A binder for this site on bacterial 3-dehydroquinate dehydratase has to satisfy two kinds of chemistry at once. Loops and short helices bring arginines and asparagines, which are costly to strip of water without a polar partner, close to leucine, proline and aromatic side chains, which suit nonpolar neighbors.

The target sequence is: MAKRILMVNGPNLNLLGTREPGIYGARRLDWIVAQVREQARVLGYELDAFQSNGEGDLVTRIGSSAGRYAGIVLNPAAYTHTSIALRDAIKAVGVPCVEVHLSNIHAREPFRQQSMTAGACIGIVGGFGWRSYVLALEGLVGWIESDAKPAKAPAGRRKPGRKAAPRVRKERT

The starting design, a 79-residue minibinder, is: SELEELAAKGFGKLLERAIDLSELLIYKGNKKLSEKAQKVADEIAKDADKDYKTKEEFEKVLKKYEKLVEEIEKEEKSQ

Folding the sequences together gives this model.
């Protein structure tokens, strides 16, 4: 397999850094991609970058990554909080994925604090601005090259859950 | 220049407001209105990259987009 990483960016990330800094930082997406590409090169990897506002485009690009990419760095943007389809695509493709955010989503509005996609990823990095992408790449490559990868769970082997009376609590995201 | 910095701050804040609105609408499942907000954000970003000769010139453009964002916010709240 070629040593290649896919960087995937969701809605509106193409608008980062328009003119001077806003809440999301001073750097345009193409500058961020260049930083990540250079660090990937230092680590021995090529980088492909993709951005779309369309959920279907993101799903399709992730779903077609098997056999082409050793790993994915994903900022799902607004689809972080809603997209079962992205979560399922990450799980199905079996390519290691790190979720990345510019901001600390847990310091934002309640609806932004839940990630539908994080459970399918090997890790999450957020809150460090554009450097979150570089840190996510480092974590991803370290994981890919580690001997400590978890063993694959045997198919069809499930123990029935114990019957429990769960506490029902309605939470807002 | 001072004018360029003032315009960048004004457009930057409005752009973030439009993007945040689009993201809230995605969360609420309102695809049509979220795409409308995204289109407004795209137009703000394009006009933010222009050179403005006077404060009046950029403020006129900014006020146009403020009105568009406010209209989407009102429609969002009515749902």
């Amino acid at each position: 397999m070629a040593k290649r990483i896919l960087m995937v960016n969701g809605p509106n990330l193409n608008l980062l850094g328009t003119r001077e800094p806003g809440i999301y930082g001073a750097r345009r997406l193409d500058w961020i991609v260049a930083q990540v590409r250079e660090q990937a090169r230092v680590l021995g990897y090529e980088l492909d970058a993709f951005q779309s506002n369309g959920e279907g485009d993101l799903v399709t690009r992730i779903g077609s990554s098997a056999g082409r990419y050793a790993g994915i760095v994903l900022n799902p943007a607004a689809y972080t909080h809603t997209s079962i389809a992205l979560r399922d695509a990450i799980k199905a493709v079996g390519v290691p994925c790190v979720e990345v955010h510019l901001s600390n989503i847990h310091a934002r509005e309640p609806f932004r604090q839940q990630s539908m996609t994080a459970g399918a990823c090997i890790g999450i990095v957020g809150g460090f601005g554009w450097r979150s992408y570089v840190l996510a790449l480092e974590g991803l490559v370290g994981w890919i090259e580690s001997d400590a990868k978890p063993a694959k769970a045997p198919a069809g082997r499930r123990k029935p859950g114990r019957k429990a009376a769960p506490r029902v609590r309605k939470e807002r995201t | 220049s001072e004018l360029e910095e003032l315009a960048a701050k004004g457009f930057g804040k409005l752009l973030e407001r439009a993007i945040d609105l689009s993201e809230l609408l995605i969360y609420k499942g309102n695809k049509k209105l979220s795409e409308k907000a995204q289109k407004v954000a795209d137009e703000i970003a394009k006009d933010a990259d222009k050179d403005y000769k006077t404060k009046e010139e950029f403020e006129k453009v900014l006020k146009k987009y403020e009105k568009l964002v406010e209209e989407i916010e009102k429609e969002e709240k009515s749902q």

The structures and every gain or loss in binding described here are computational predictions that no measurement has confirmed.

In the starting model, the binder's first helix supplies most of the interface. Its L15, I19, L24, I26 and Y27 lie against the target, while D20 and E23 pair with target arginines. On the second helix, D49 pairs with target R28. Each mutant is made from, and compared with, the best design so far, called the parent. Edits always refer to binder residues.

E23Y is predicted to destabilize the complex severely. In the parent, E23 on the first helix rests against target A78 and R112 and forms a salt bridge with that arginine. Tyrosine is bulkier and has no charge to offer, and the mutant cannot be placed on the target with confidence. The edit is dropped.

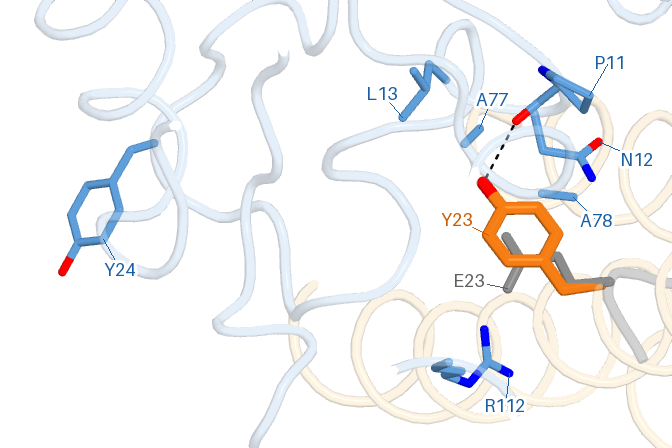
E23Y near target N12, A78 and R112, with the old side chain in gray, the new one in orange and target residues in blue. The close-ups each come from a single predicted structure, whose polar contacts are dashed; some don't hold up in repeat predictions, and the text doesn't count them.

A45E is disfavored by the calculation. Alanine at this second-helix position only grazes target L15 and T18. Glutamate presses against both, but binder D49 loses its salt bridge to target R28, and binder E23 its packing against target R112. A large, charged group probably fits poorly here, so added contact need not mean a better interface. A45 stays.

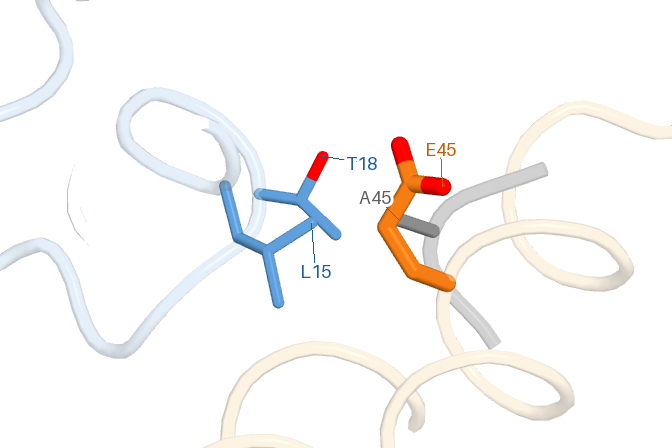
A45E beside target L15 and T18.

A7L/E23V comes out far behind in the prediction and is discarded. Binder A7 has no lasting contact to lose, whereas valine at 23 removes the carboxylate facing target R112. No reliable binding arrangement emerges. The missing acid is the likelier cause, although the edits are not tested separately.

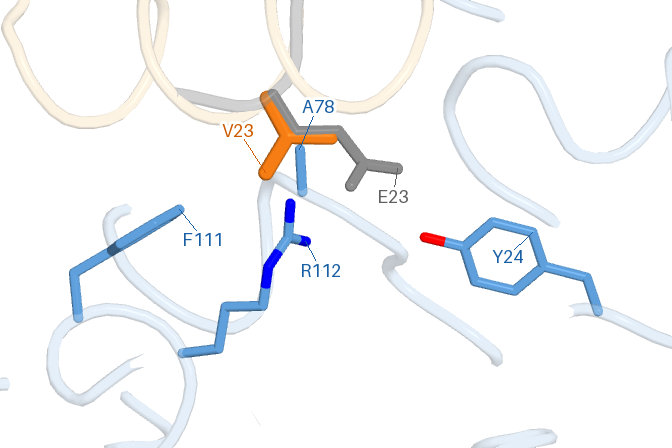
E23V, laid onto the parent's pose, near target A78, F111 and R112.

D42E is predicted to stabilize the complex. Aspartate on the second helix hardly reaches target L15. Glutamate, with the same charge and an extra methylene, lies against that leucine and hydrogen-bonds to target N53, which suggests that reach is what the position lacked. Elsewhere, binder E23 gains a hydrogen bond to target N12, and binder I26 meets target P11. This mutant becomes the parent.

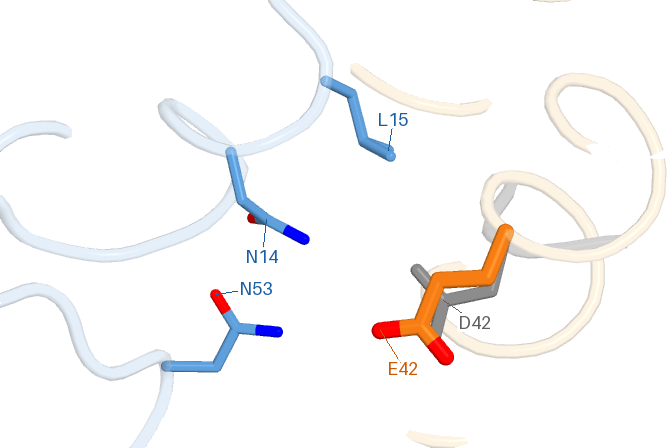
D42E with target N14, L15 and N53.

A7V/A8D leaves the prediction essentially unchanged. Both alanines, early in the first helix, only brush target R19. Both replacements make fuller contact with it, and D8 adds a salt bridge. An ion pair at an exposed edge may barely repay the cost of displacing water. Neither edit is kept.

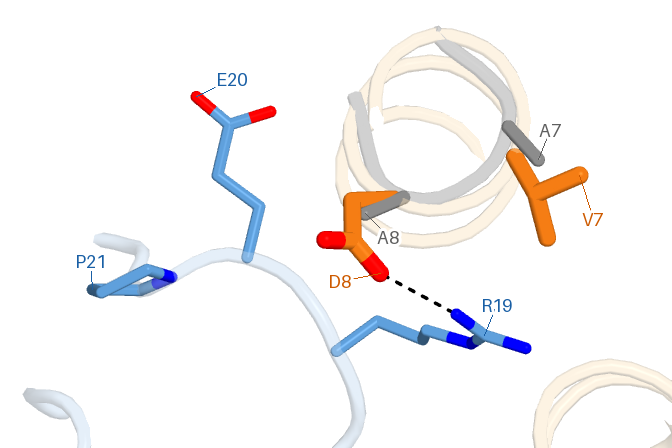
A7V and A8D near target R19, E20 and P21.

The calculation strongly disfavors E23L. The parent's glutamate now engages target N12 as well as A78 and R112. Leucine is of similar size but can form neither the hydrogen bond nor the salt bridge, and the mutant has no dependable placement. Filling the space is apparently not enough, and E23 remains.

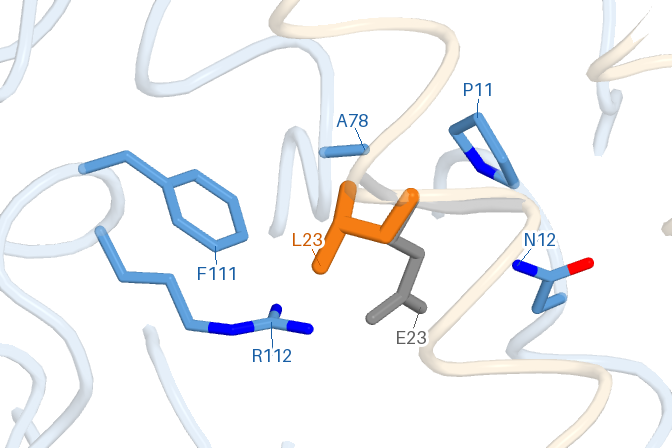
E23L, superimposed on the parent's pose, among target N12, A78 and R112.

I26R/D49E comes out behind in the prediction. Binder I26 nestles among target P11, A78 and Y79, while arginine only skims Y79. Binder S22 and E23 lose their hydrogen bonds to target N12, and binder E42 its packing on target L15. Because E49 preserves the salt bridge to target R28, suspicion falls on putting a charge into the largely nonpolar patch around 26. The pair is set aside.

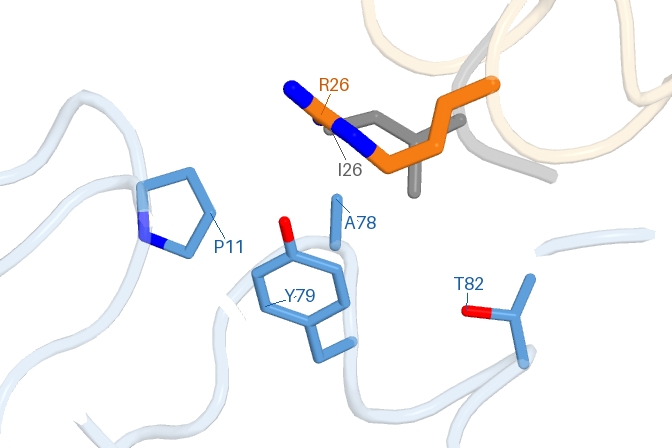
I26R facing target P11, A78, Y79 and T82.

A8H/E42N is predicted to destabilize the complex. Histidine gives up alanine's faint contact with target R19. Asparagine, as short as the original aspartate, loses the hydrogen bond to target N53 and scarcely reaches target L15. Binder E16 picks up target Y24, but binder A45 and D49 let go of target T18 and R28. This fits a need for length at 42, though H8 may contribute. The parent stands.

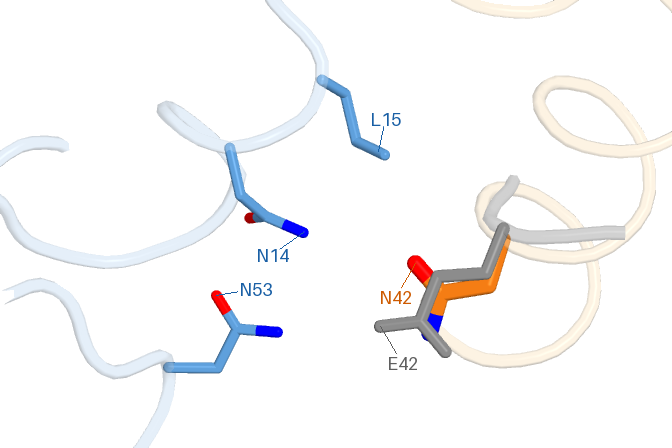
E42N with target N14, L15 and N53.

E16K makes no appreciable difference to the calculation. Neither the parent's glutamate nor the lysine holds a persistent contact with the target, which probably explains why a full charge reversal on the first helix is tolerated. The edit is not adopted.

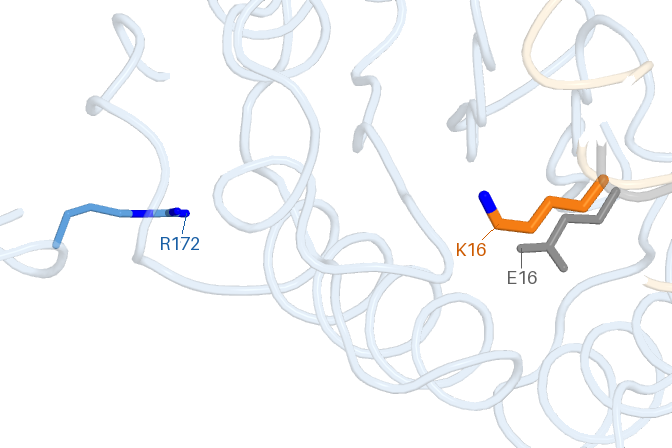
E16K shown with target R172.

A8L/L24G is heavily disfavored by the calculation and goes no further. Leucine at 8 finds no stable partner, and glycine at 24 removes the binder leucine that lies against target F111. The hydrogen bond from binder S22 to target N12 also goes, as does a backbone hydrogen bond between binder A48 and target R19. Glycine both sacrifices nonpolar surface and tends to loosen helices, making L24G the more plausible culprit, though it is not isolated.

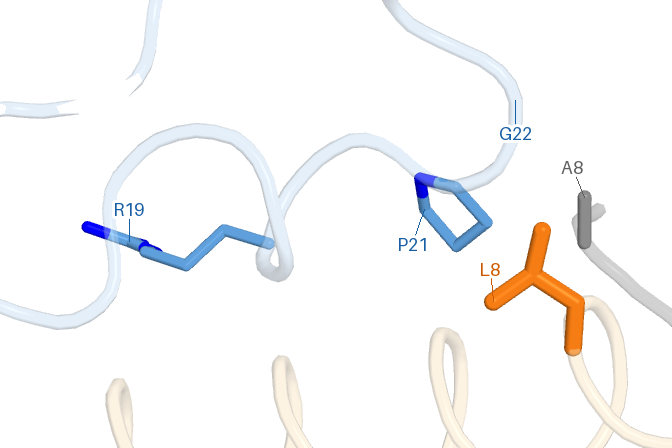
A8L near target R19, P21 and G22.

Q38M/D49E comes out ahead in the prediction. On the second helix, methionine keeps glutamine's packing against target N53 but gives up its hydrogen bond to target N12, as does binder E23. E49 maintains the salt bridge to target R28. These contacts do not explain the gain. Methionine may be cheaper to bury, or the longer acid may pair more comfortably, but neither edit can be credited alone. Both enter the new parent.

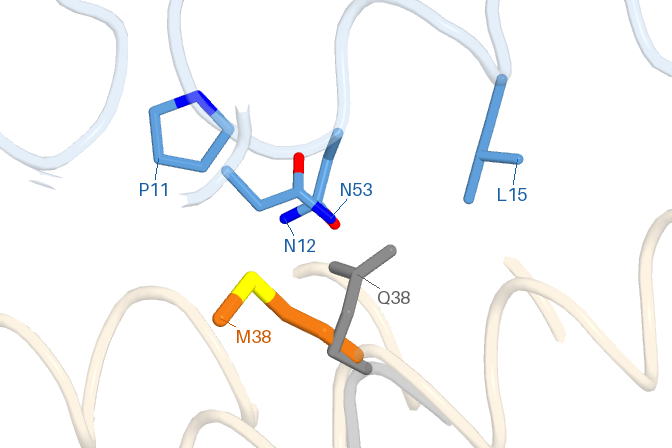
Q38M among target P11, N12, L15 and N53.

E23H is predicted to destabilize the complex greatly, and is rejected. Histidine still touches target A78 and adds hydrogen bonds to target N12 and the backbone of target P11, while binder D20 pairs with target R108. What vanishes is the packing and salt bridge between position 23 and target R112. Hydrogen bonds from a mostly neutral ring seem a poor substitute for an acid here.

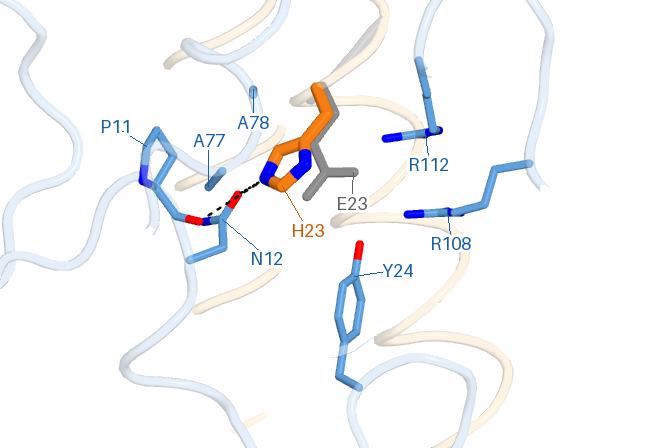
E23H surrounded by target P11, N12, A78 and R112.

The calculation disfavors A8W/E49Y. Tryptophan extends the contact at 8 from target R19 to P21. Tyrosine lies against target T18 and R28, but replaces the salt bridge to R28 with a hydrogen bond. The lost charge pairing may outweigh the extra aromatic contact, although the tryptophan could also be responsible. Neither is carried forward.

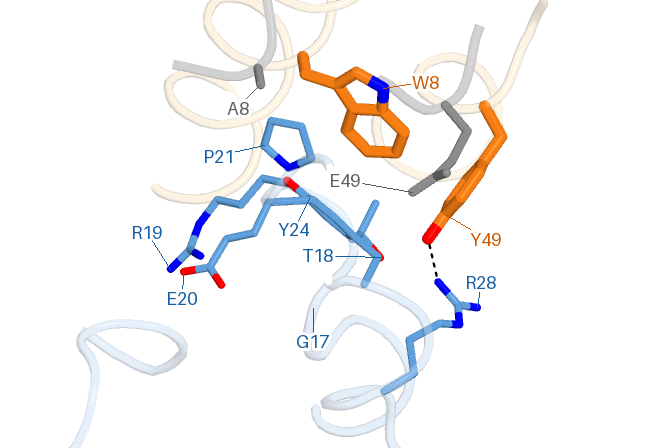
A8W and E49Y near target T18, R19, P21 and R28.

With A45G, the predicted stability stays about level. The parent's alanine rests on target T18, and glycine hardly touches it. The methyl group seems to contribute little, so this position tolerates shrinking better than it does a glutamate. The parent keeps its alanine.

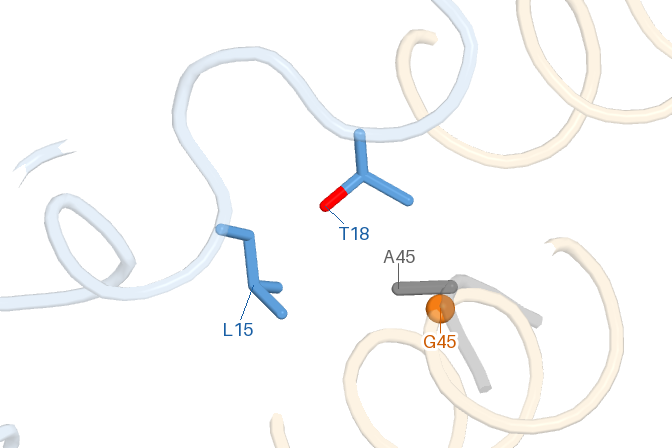
A45G beside target L15 and T18.

E23R falls far behind in the prediction. It replaces the acid paired with target R112 by a long, positively charged side chain, in a region that also holds target R108. Repulsion is a reasonable inference, but no trustworthy arrangement is available to inspect. The glutamate is retained.

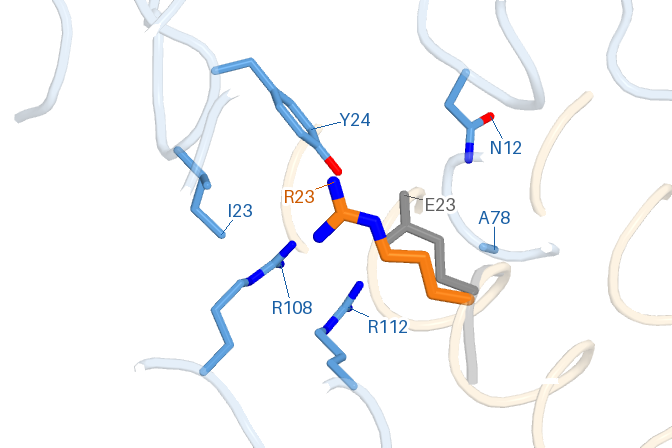
E23R, placed on the parent's pose, near target A78, R108 and R112.

I26W is strongly disfavored by the calculation. Despite its size, tryptophan only grazes target Y79, where isoleucine fits against P11, A78 and Y79 together. Binder D20 gains a salt bridge to target R108, but binder S22, E23 and M38 lose, respectively, a hydrogen bond to target N12 and packing on target R112 and N53. The ring is probably too large to settle into the patch, and I26 stays.

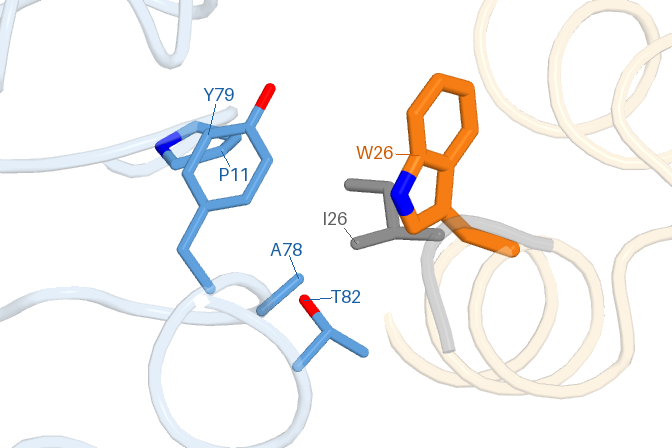
I26W facing target P11, A78, Y79 and T82.

I26N is predicted to destabilize the complex sharply. The small, polar amide makes only glancing contact with target A78 and T82. New contacts appear between binder L15 and target L15, and through a backbone hydrogen bond between binder K50 and target R19, but binder S22 and E42 release target N12 and L15. Taken with arginine and tryptophan, this suggests that 26 needs both a nonpolar surface and the right shape. The edit is discarded.

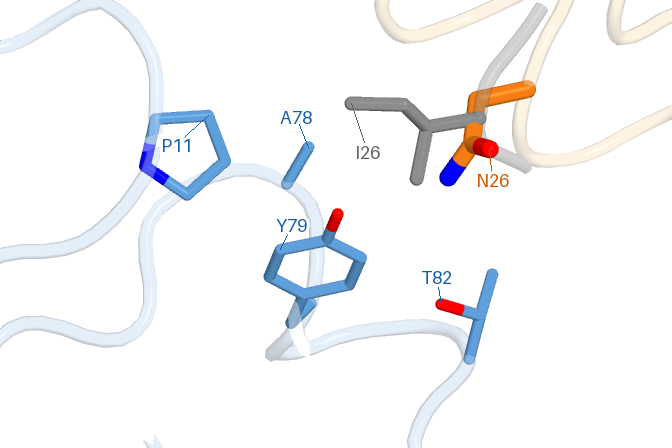
I26N with target P11, A78, Y79 and T82.

E23D is favored by the calculation. Aspartate keeps glutamate's packing against target A78 and R112 and its salt bridge to R112. Binder D20 also regains its starting salt bridge to target R108, though that pairing appears in disfavored mutants too and cannot be the whole explanation. The shorter acid may hold the needed charge in place with less flexibility to lose. The edit is kept.

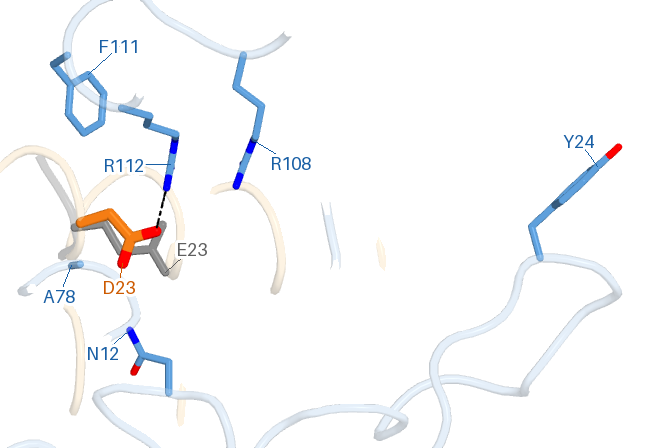
E23D among target N12, A78, R108 and R112.

This mutant is the best design overall. It carries E23D/Q38M/D42E/D49E, comes out far ahead of the start in the prediction, and has a confidently modelled interface.

Its sequence is: SELEELAAKGFGKLLERAIDLSDLLIYKGNKKLSEKAMKVAEEIAKDAEKDYKTKEEFEKVLKKYEKLVEEIEKEEKSQ

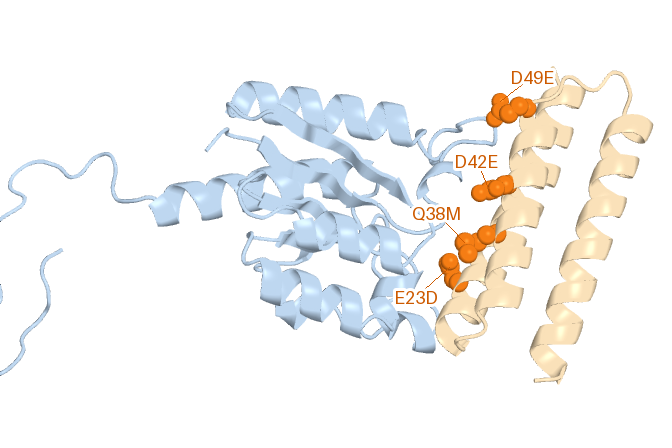
The whole final complex, with the target in pale blue, the binder in pale orange and the side chains that differ from the start as orange spheres.

For this target, the predictions favor above all an acid at binder position 23, facing target R112, with aspartate ahead of glutamate. Aromatic, aliphatic and basic replacements all fare far worse. Nearby, binder D20 pairs with target R108 and R112 despite lying close to target E109. The predictions also favor a compact nonpolar side chain at 26, where isoleucine fits target P11, A78 and Y79, and probably a leucine at 24 against target F111. Binder L15, I19, S22 and Y27 complete the first helix's modelled interface, but their preferences are untested.

On the second helix, the calculation favors glutamate at 42, long enough to reach target L15, although its hydrogen bond to target N53 is not seen in the final model. It also favors a small residue at 45, and methionine at 38 together with an acid at 49 facing target R28. Binder positions 7, 8 and 16 show no predicted gain among the edits tried. The changes to avoid, by these predictions, are removing the negative charge at 23, making 26 bulky or polar, putting a large acid at 45 and, less certainly, stripping the side chain from 24 or trading the salt bridge at 49 for aromatic contact.